User: What surface does this minibinder cover on its target, a bacterial GIY-YIG domain-containing protein?
The target sequence is MRTPVDYMYVYILASDIGVLYIGVTNNLYDRVVQHRMKLNRGFTTEKQCTKLVYFEIHDTPGEAIEREKQIKGWRREKKKRLIGSLNPPWIDLTLFLPRSDEDLDV
The starting binder is MSIEERVEEALKKEAMRIAFRYLRKKLGMSKKEAKEVFKEYLRKYPVKTRQDALALAIKIMIDLYLKQ

Predicted complex (target, then binder):
């Protein structure tokens, strides 16, 4: 059971060749670390989506899940426009995540 | 002060915490410099929600990253 303060993230990962992965998580830092620690070893390195290029926060799981479905249904160019609205250079946003969830959770 | 004002101040502090690590550790910016950067962005982008706070911090960090 989630409370109103249990925020959900919708995020987009990119591979080196531009493959996009859209996901939802209640712990963005852990999810990104899991991708980085090779927990998903079934992918080749060039297709592995480990670069965090976009994320947004939602107040409820239902809102996040609906947003995820919406984004997944978009054509590639619309997904790229969403990414570019926040992160035009497509830099790895994990550079900006603190190492501790305490620094993000108020 | 109102509940809305307390929430707004908390969100501004959250945005500052998110960005300060990058500004200070990666860019070598002093606390004074970092606060001035935040003050300028807050004039342009009011923070009313948690998403606003996250987006503001990210925009600041990206903009300064691009200037290098």
């Amino acid at each position: 059971m989630r409370t109103p303060v249990d925020y959900m993230y919708v995020y987009i990962l990119a591979s080196d060749i531009g493959v996009l992965y859209i996901g939802v998580t209640n712990n963005l830092y852990d999810r990104v670390v899991q991708h980085r620690m090779k927990l998903n070893r079934g992918f080749t390195t060039e297709k592995q989506c480990t670069k965090l290029v976009y994320f947004e926060i939602h107040d409820t799981p239902g809102e996040a899940i609906e947003r995820e479905k919406q984004i997944k249904g978009w054509r590639r160019e619309k997904k790229k426009r969403l990414i570019g609205s926040l992160n035009p250079p497509w830099i790895d946003l994990t550079l900006f995540l603190p190492r501790s969830d305490e620094d993000l959770d108020v | 002060m109102s509940i809305e004002e307390r929430v707004e101040e908390a969100l501004k502090k959250e945005a500052m915490r998110i960005a300060f690590r990058y500004l200070r550790k990666k860019l070598g910016m002093s606390k004074k410099e970092a606060k001035e950067v935040f003050k300028e962005y807050l004039r342009k982008y009011p923070v009313k929600t948690r998403q606003d706070a996250l987006a503001l911090a990210i925009k600041i960090m990206i903009d300064l990253y691009l200037k290098q």

Advisor: It covers a largely hydrophobic surface. The binder's fourth helix runs from the target's strand residues Phe55 to Ile57, past Leu86 and Ile91, to Phe96. Its second helix meets the target's Phe96, Pro98 and Leu104. All structures and outcomes here are model predictions, so experiments might show different effects.

User: What happens with K59S and I62H together, in the fourth helix?

Advisor: The pair ranks far worse than the starting design, our running best. The binder's Lys59 only grazes the target's Ser85, whereas Ile62 nestles among Asn87, Pro89, Ile91, Leu93 and Phe96. The variant has no reliable placement on the target. A polar histidine in that mostly nonpolar site is a plausible cause, but this step cannot separate the mutations.

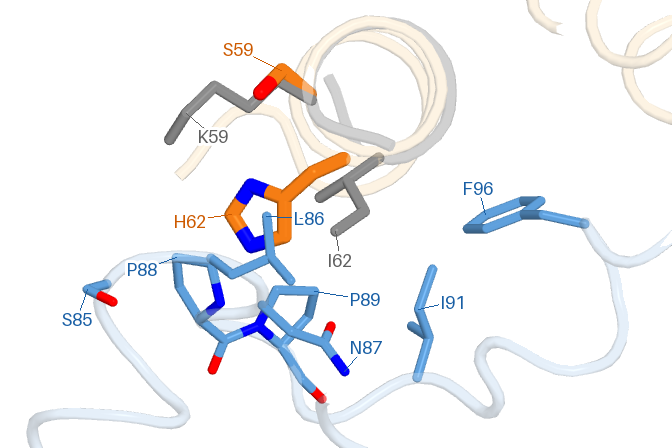
I62H and K59S on the earlier pose, with old side chains gray, new ones orange and target residues, including Ser85, Ile91 and Phe96, blue. Here and below, any dashes link polar atoms that lie close in one sampled model; some don't hold up in repeat predictions, and the text doesn't count them.

User: And L54F, in the same helix?

Advisor: Computed binding is essentially unchanged, so leucine stays. Both side chains rest against the target's Phe55 and Ile57, and the binder's Arg50 gains a contact with Asp59. There seems to be room for a ring, but no reward for it.

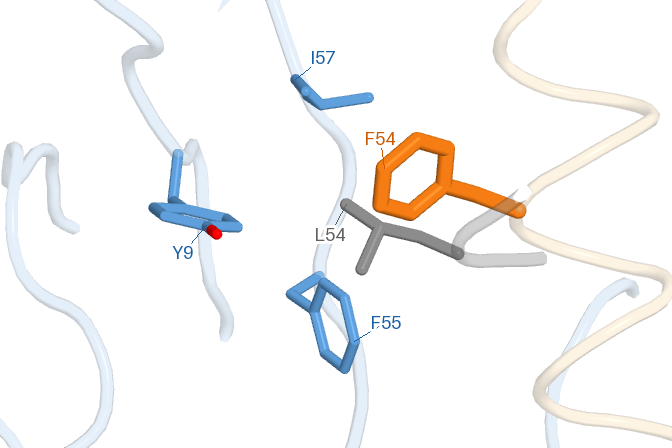
L54F beside the target's Tyr9, Phe55 and Ile57.

User: How does Q51Y fare?

Advisor: It is predicted to bind much more weakly. The binder's Gln51 lies against the target's Glu56 and Ile57 and hydrogen bonds to the Ile57 backbone. With tyrosine, no dependable pose emerges. The bulky ring probably cannot reproduce the way a slender amide meets this strand.

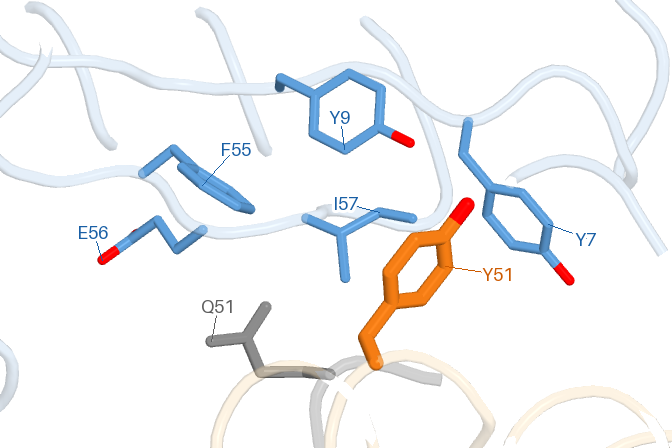
Q51Y laid onto the earlier pose, near the target's Phe55, Glu56 and Ile57.

User: What about tyrosine one position earlier, R50Y?

Advisor: That mutation is computed to be unfavorable. The binder's Arg50 leans on the target's Tyr7, and the variant's position is uncertain. Arginine's charge or flexibility may matter, with the target's acidic Asp59 nearby.

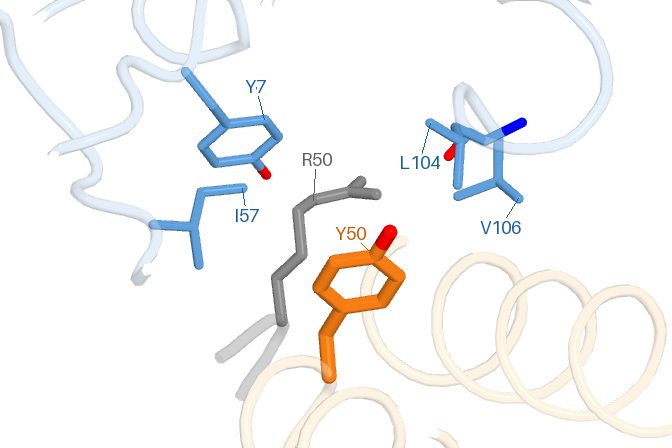
R50Y laid onto the earlier pose, near the target's Tyr7 and Ile57.

User: What does Y65F do, near the end of that helix?

Advisor: It ranks about the same and is not kept. The binder's Tyr65 touches the target's Ile91, while phenylalanine also reaches Leu95 and Phe96. The hydroxyl appears dispensable, and the extra contacts bring no clear benefit.

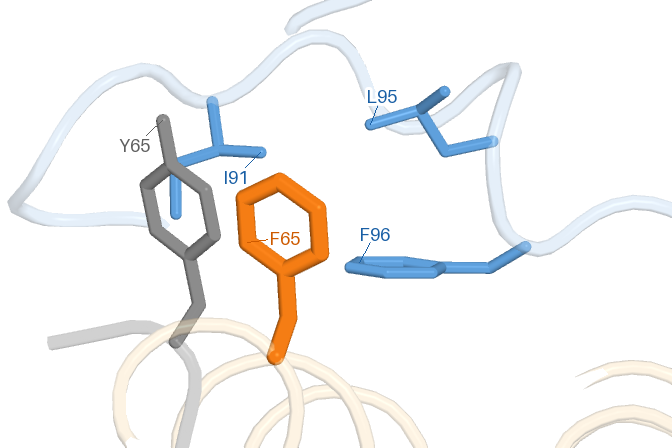
Y65F with the target's Ile91, Leu95 and Phe96.

User: Suppose position 62 changes alone, as I62Q?

Advisor: Computed binding goes down sharply. Isoleucine's snug fit against the target's Pro89, Ile91, Leu93 and Phe96 gives way to an unresolved pose. Burying an amide is costly without hydrogen bond partners, so both this and the histidine variant suggest a need for a hydrophobic side chain.

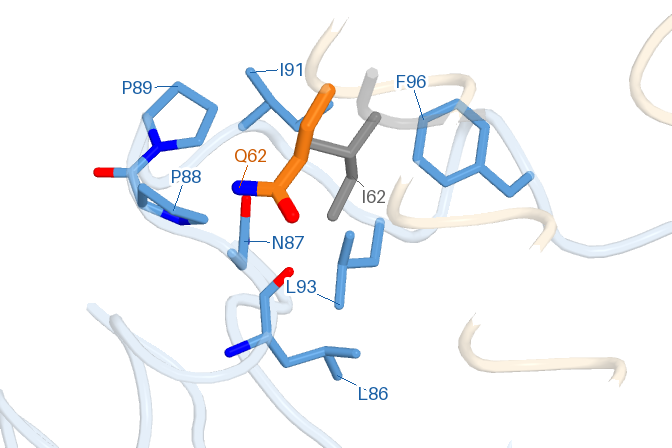
I62Q laid onto the earlier pose, among the target's Pro89, Ile91, Leu93 and Phe96.

User: In the second helix, what is the effect of R21W?

Advisor: The predicted effect is positive, and this becomes the running best. The binder's Arg21 contacts just the target's Pro98, while tryptophan spreads across Phe96, Leu97 and Pro98. Its broad, flat ring likely covers this nonpolar stretch better than a charged chain does.

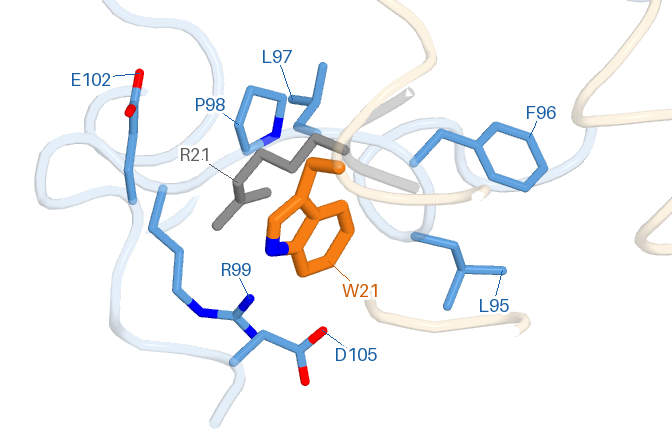
R21W by the target's Phe96, Leu97 and Pro98, with the old binder laid onto the new pose.

User: With Trp21 in place, how does R50F do?

Advisor: It ranks worse than the running best. Here the binder's Arg50 only brushes the target's Ile57. Phenylalanine settles against that residue, and the binder's Arg17 gains contact with Leu104, so the contacts don't explain the drop. Both aromatic replacements fall short, which hints that arginine's charge or flexibility is useful.

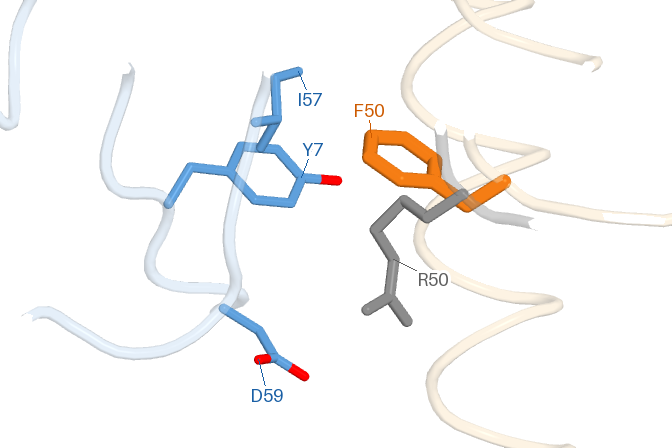
R50F near the target's Tyr7, Ile57 and Asp59.

User: What comes of pairing W21V with Y22V?

Advisor: The pair is computed to be strongly unfavorable. The binder's Trp21 covers the target's Phe96 to Pro98, and Tyr22 also presses on Phe96. With two valines, the model cannot place the binder with confidence. Valine is short and a poor helix former, so reach or helix stability may suffer, though neither mutation can be blamed alone.

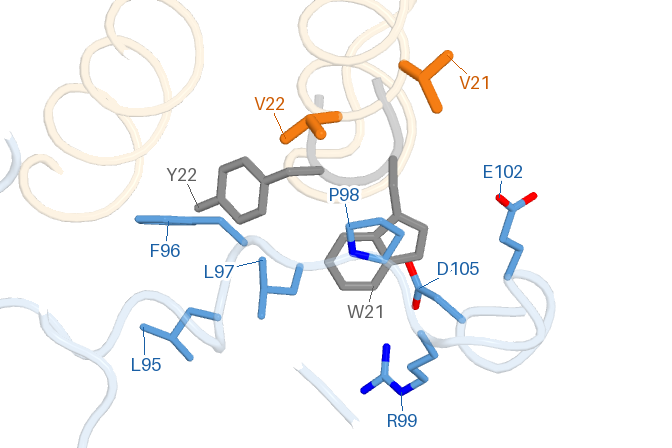
W21V and Y22V laid onto the earlier pose, by the target's Phe96, Leu97 and Pro98.

User: And Y22K, keeping the tryptophan?

Advisor: This variant is predicted to bind far more weakly. Position 22 trades its contact with the target's Phe96 for a salt bridge to Glu102, and the binder shifts. It gains contacts at the target's Ser85 and Pro89, but its Trp21 leaves Leu97 and Pro98, and its Glu14 leaves Tyr7. The new polar links apparently cannot repay the lost packing.

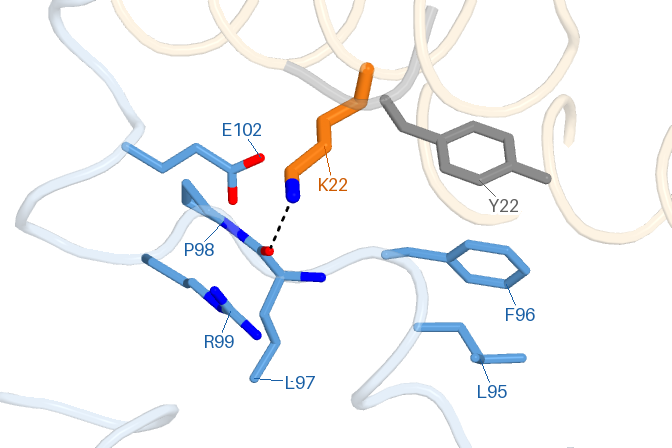
Y22K with the target's Phe96, Pro98 and Glu102.

User: How about an uncharged residue there, Y22N?

Advisor: The predicted effect is strongly negative. Like tyrosine, asparagine touches the target's Phe96, and it adds a hydrogen bond to that residue's backbone. Touching Phe96 therefore seems insufficient, and the breadth of an aromatic ring may be what counts.

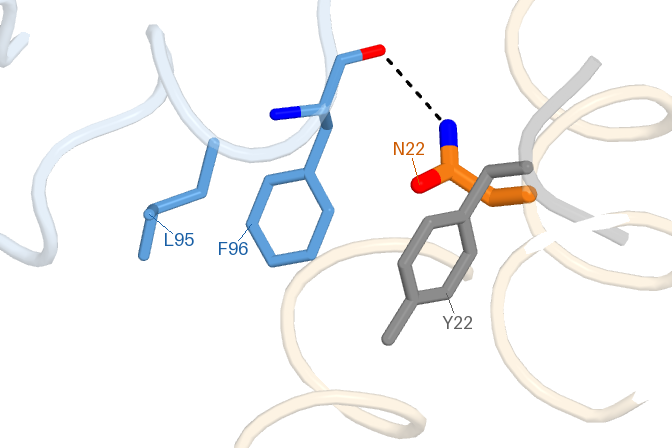
Y22N beside the target's Leu95 and Phe96.

User: What do M29K and T49N, both in binder loops, do together?

Advisor: Computed binding goes up substantially, and both mutations join the running best. Neither position touches the target consistently, before or after, so direct contacts offer no explanation. The pair might help the binder hold its shape, but the share of each is unknown.

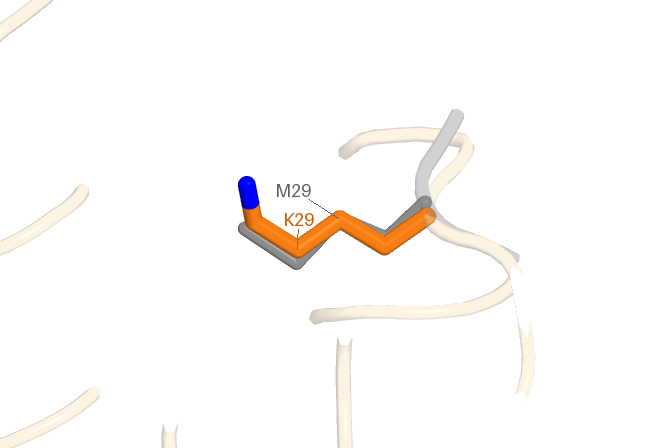
M29K, with no target residue close enough to be drawn.

User: What about A34V, in the third helix?

Advisor: It ranks far worse. Neither alanine nor valine makes lasting contact with the target. Elsewhere, the binder's Arg24 and Lys25 lose the target's Val106, and its Leu54 swaps Leu86 for Ile57, while Trp21 gains Phe96. A branched side chain may disturb the binder's own helix packing and so alter the face it presents.

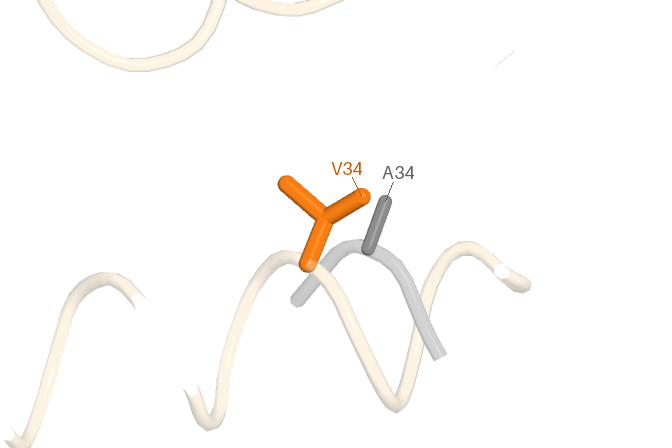
A34V, with no target residue near enough to appear.

User: Back in the fourth helix, how do L54V and L66R fare together?

Advisor: They are computed to be unfavorable. The binder's Leu54 reaches the target's Phe55, Glu56 and Leu86, but valine keeps only Phe55. Position 66 touches the target's Ile91 as either leucine or arginine. Shorter reach at 54 would fit with the larger phenylalanine being tolerated, though a charge beside Ile91 could also contribute.

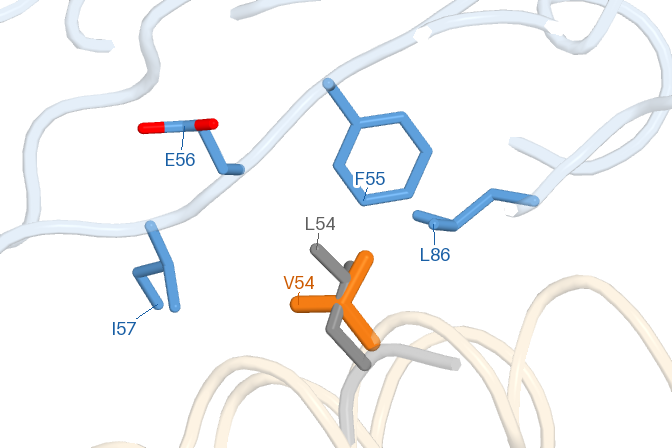
L54V with the target's Phe55, Glu56, Ile57 and Leu86.

User: What happens with E14P, in the second helix?

Advisor: It is predicted to bind more tightly and becomes the running best. Glutamate and proline both lie against the target's Tyr7 and Ile57. The binder's Trp21 moves from Glu102 to Asp103, and its Arg24 and Lys25 let go of Val106. Proline often disrupts helices, but here a compact, uncharged ring may suit these neighbors better than a carboxylate. The contacts alone don't settle it.

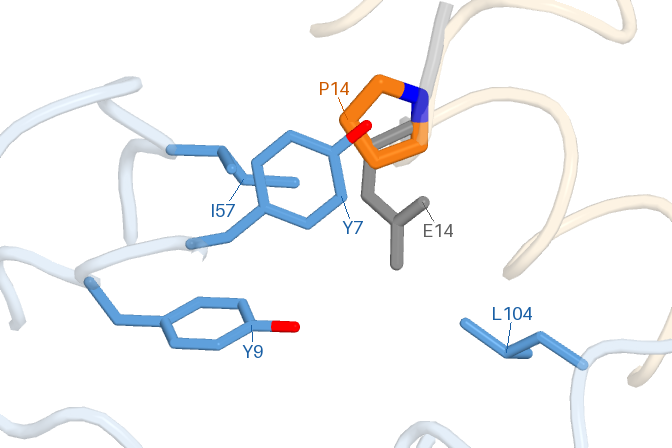
E14P near the target's Tyr7, Tyr9 and Ile57.

User: How does Y22K behave on this background?

Advisor: Computed binding falls steeply, so tyrosine stays. Lysine gives up the target's Phe96 and hydrogen bonds to the Leu95 backbone. The binder's Ile18 gains Pro98, but its Trp21 loses Leu97 and Asp103, and Arg17 loses a hydrogen bond to Tyr7. Again, a polar contact seems a poor substitute for the ring.

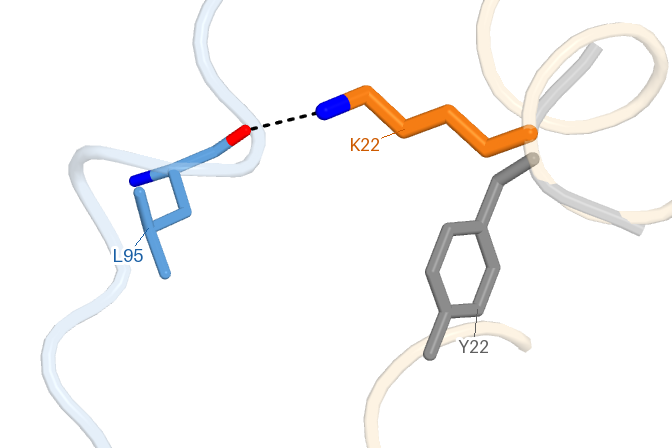
Y22K by the target's Leu95, with the old binder laid onto the new pose.

User: Which design is best overall?

Advisor: The one carrying E14P, R21W, M29K and T49N. It ranks far better than the start, and its interface is predicted with confidence.
Its sequence is MSIEERVEEALKKPAMRIAFWYLRKKLGKSKKEAKEVFKEYLRKYPVKNRQDALALAIKIMIDLYLKQ

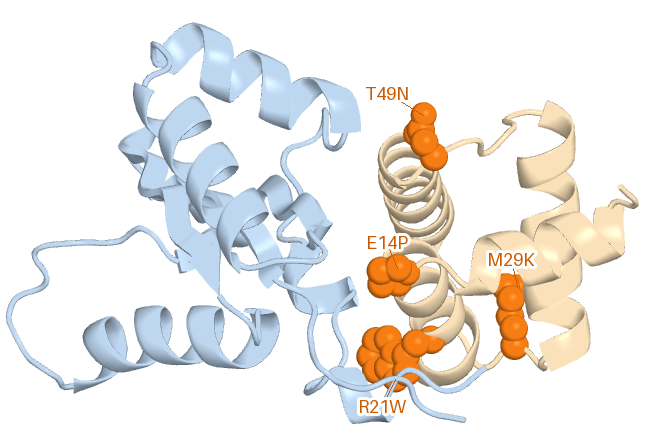
The final complex, with the target pale blue, the binder pale orange and side chains that differ from the start as orange spheres.

User: So what does this target want from a binder?

Advisor: The predictions favor broad nonpolar coverage from two helices. In the second helix, that means tryptophan at 21 over the target's Leu97 and Pro98, tyrosine at 22 against Phe96, and proline at 14 beside Tyr7 and Ile57. In the fourth, it means isoleucine at 62 against the target's Ile91 and Phe96, leucine or phenylalanine at 54 on Phe55, and either tyrosine or phenylalanine at 65. The binder's Ile18, Ile58 and Met61 add hydrophobic contacts, though no step tests them.

The predictions also favor keeping the binder's Arg50, which forms a salt bridge with the target's Asp59 in the final model, and Gln51, although it makes no steady contact there. Away from the interface, they favor Lys29 and Asn49 as a pair, and alanine over valine at 34. They argue against aromatic rings at 50 or 51, polar replacements at 62, and giving up the ring at 22, even for a new hydrogen bond or salt bridge.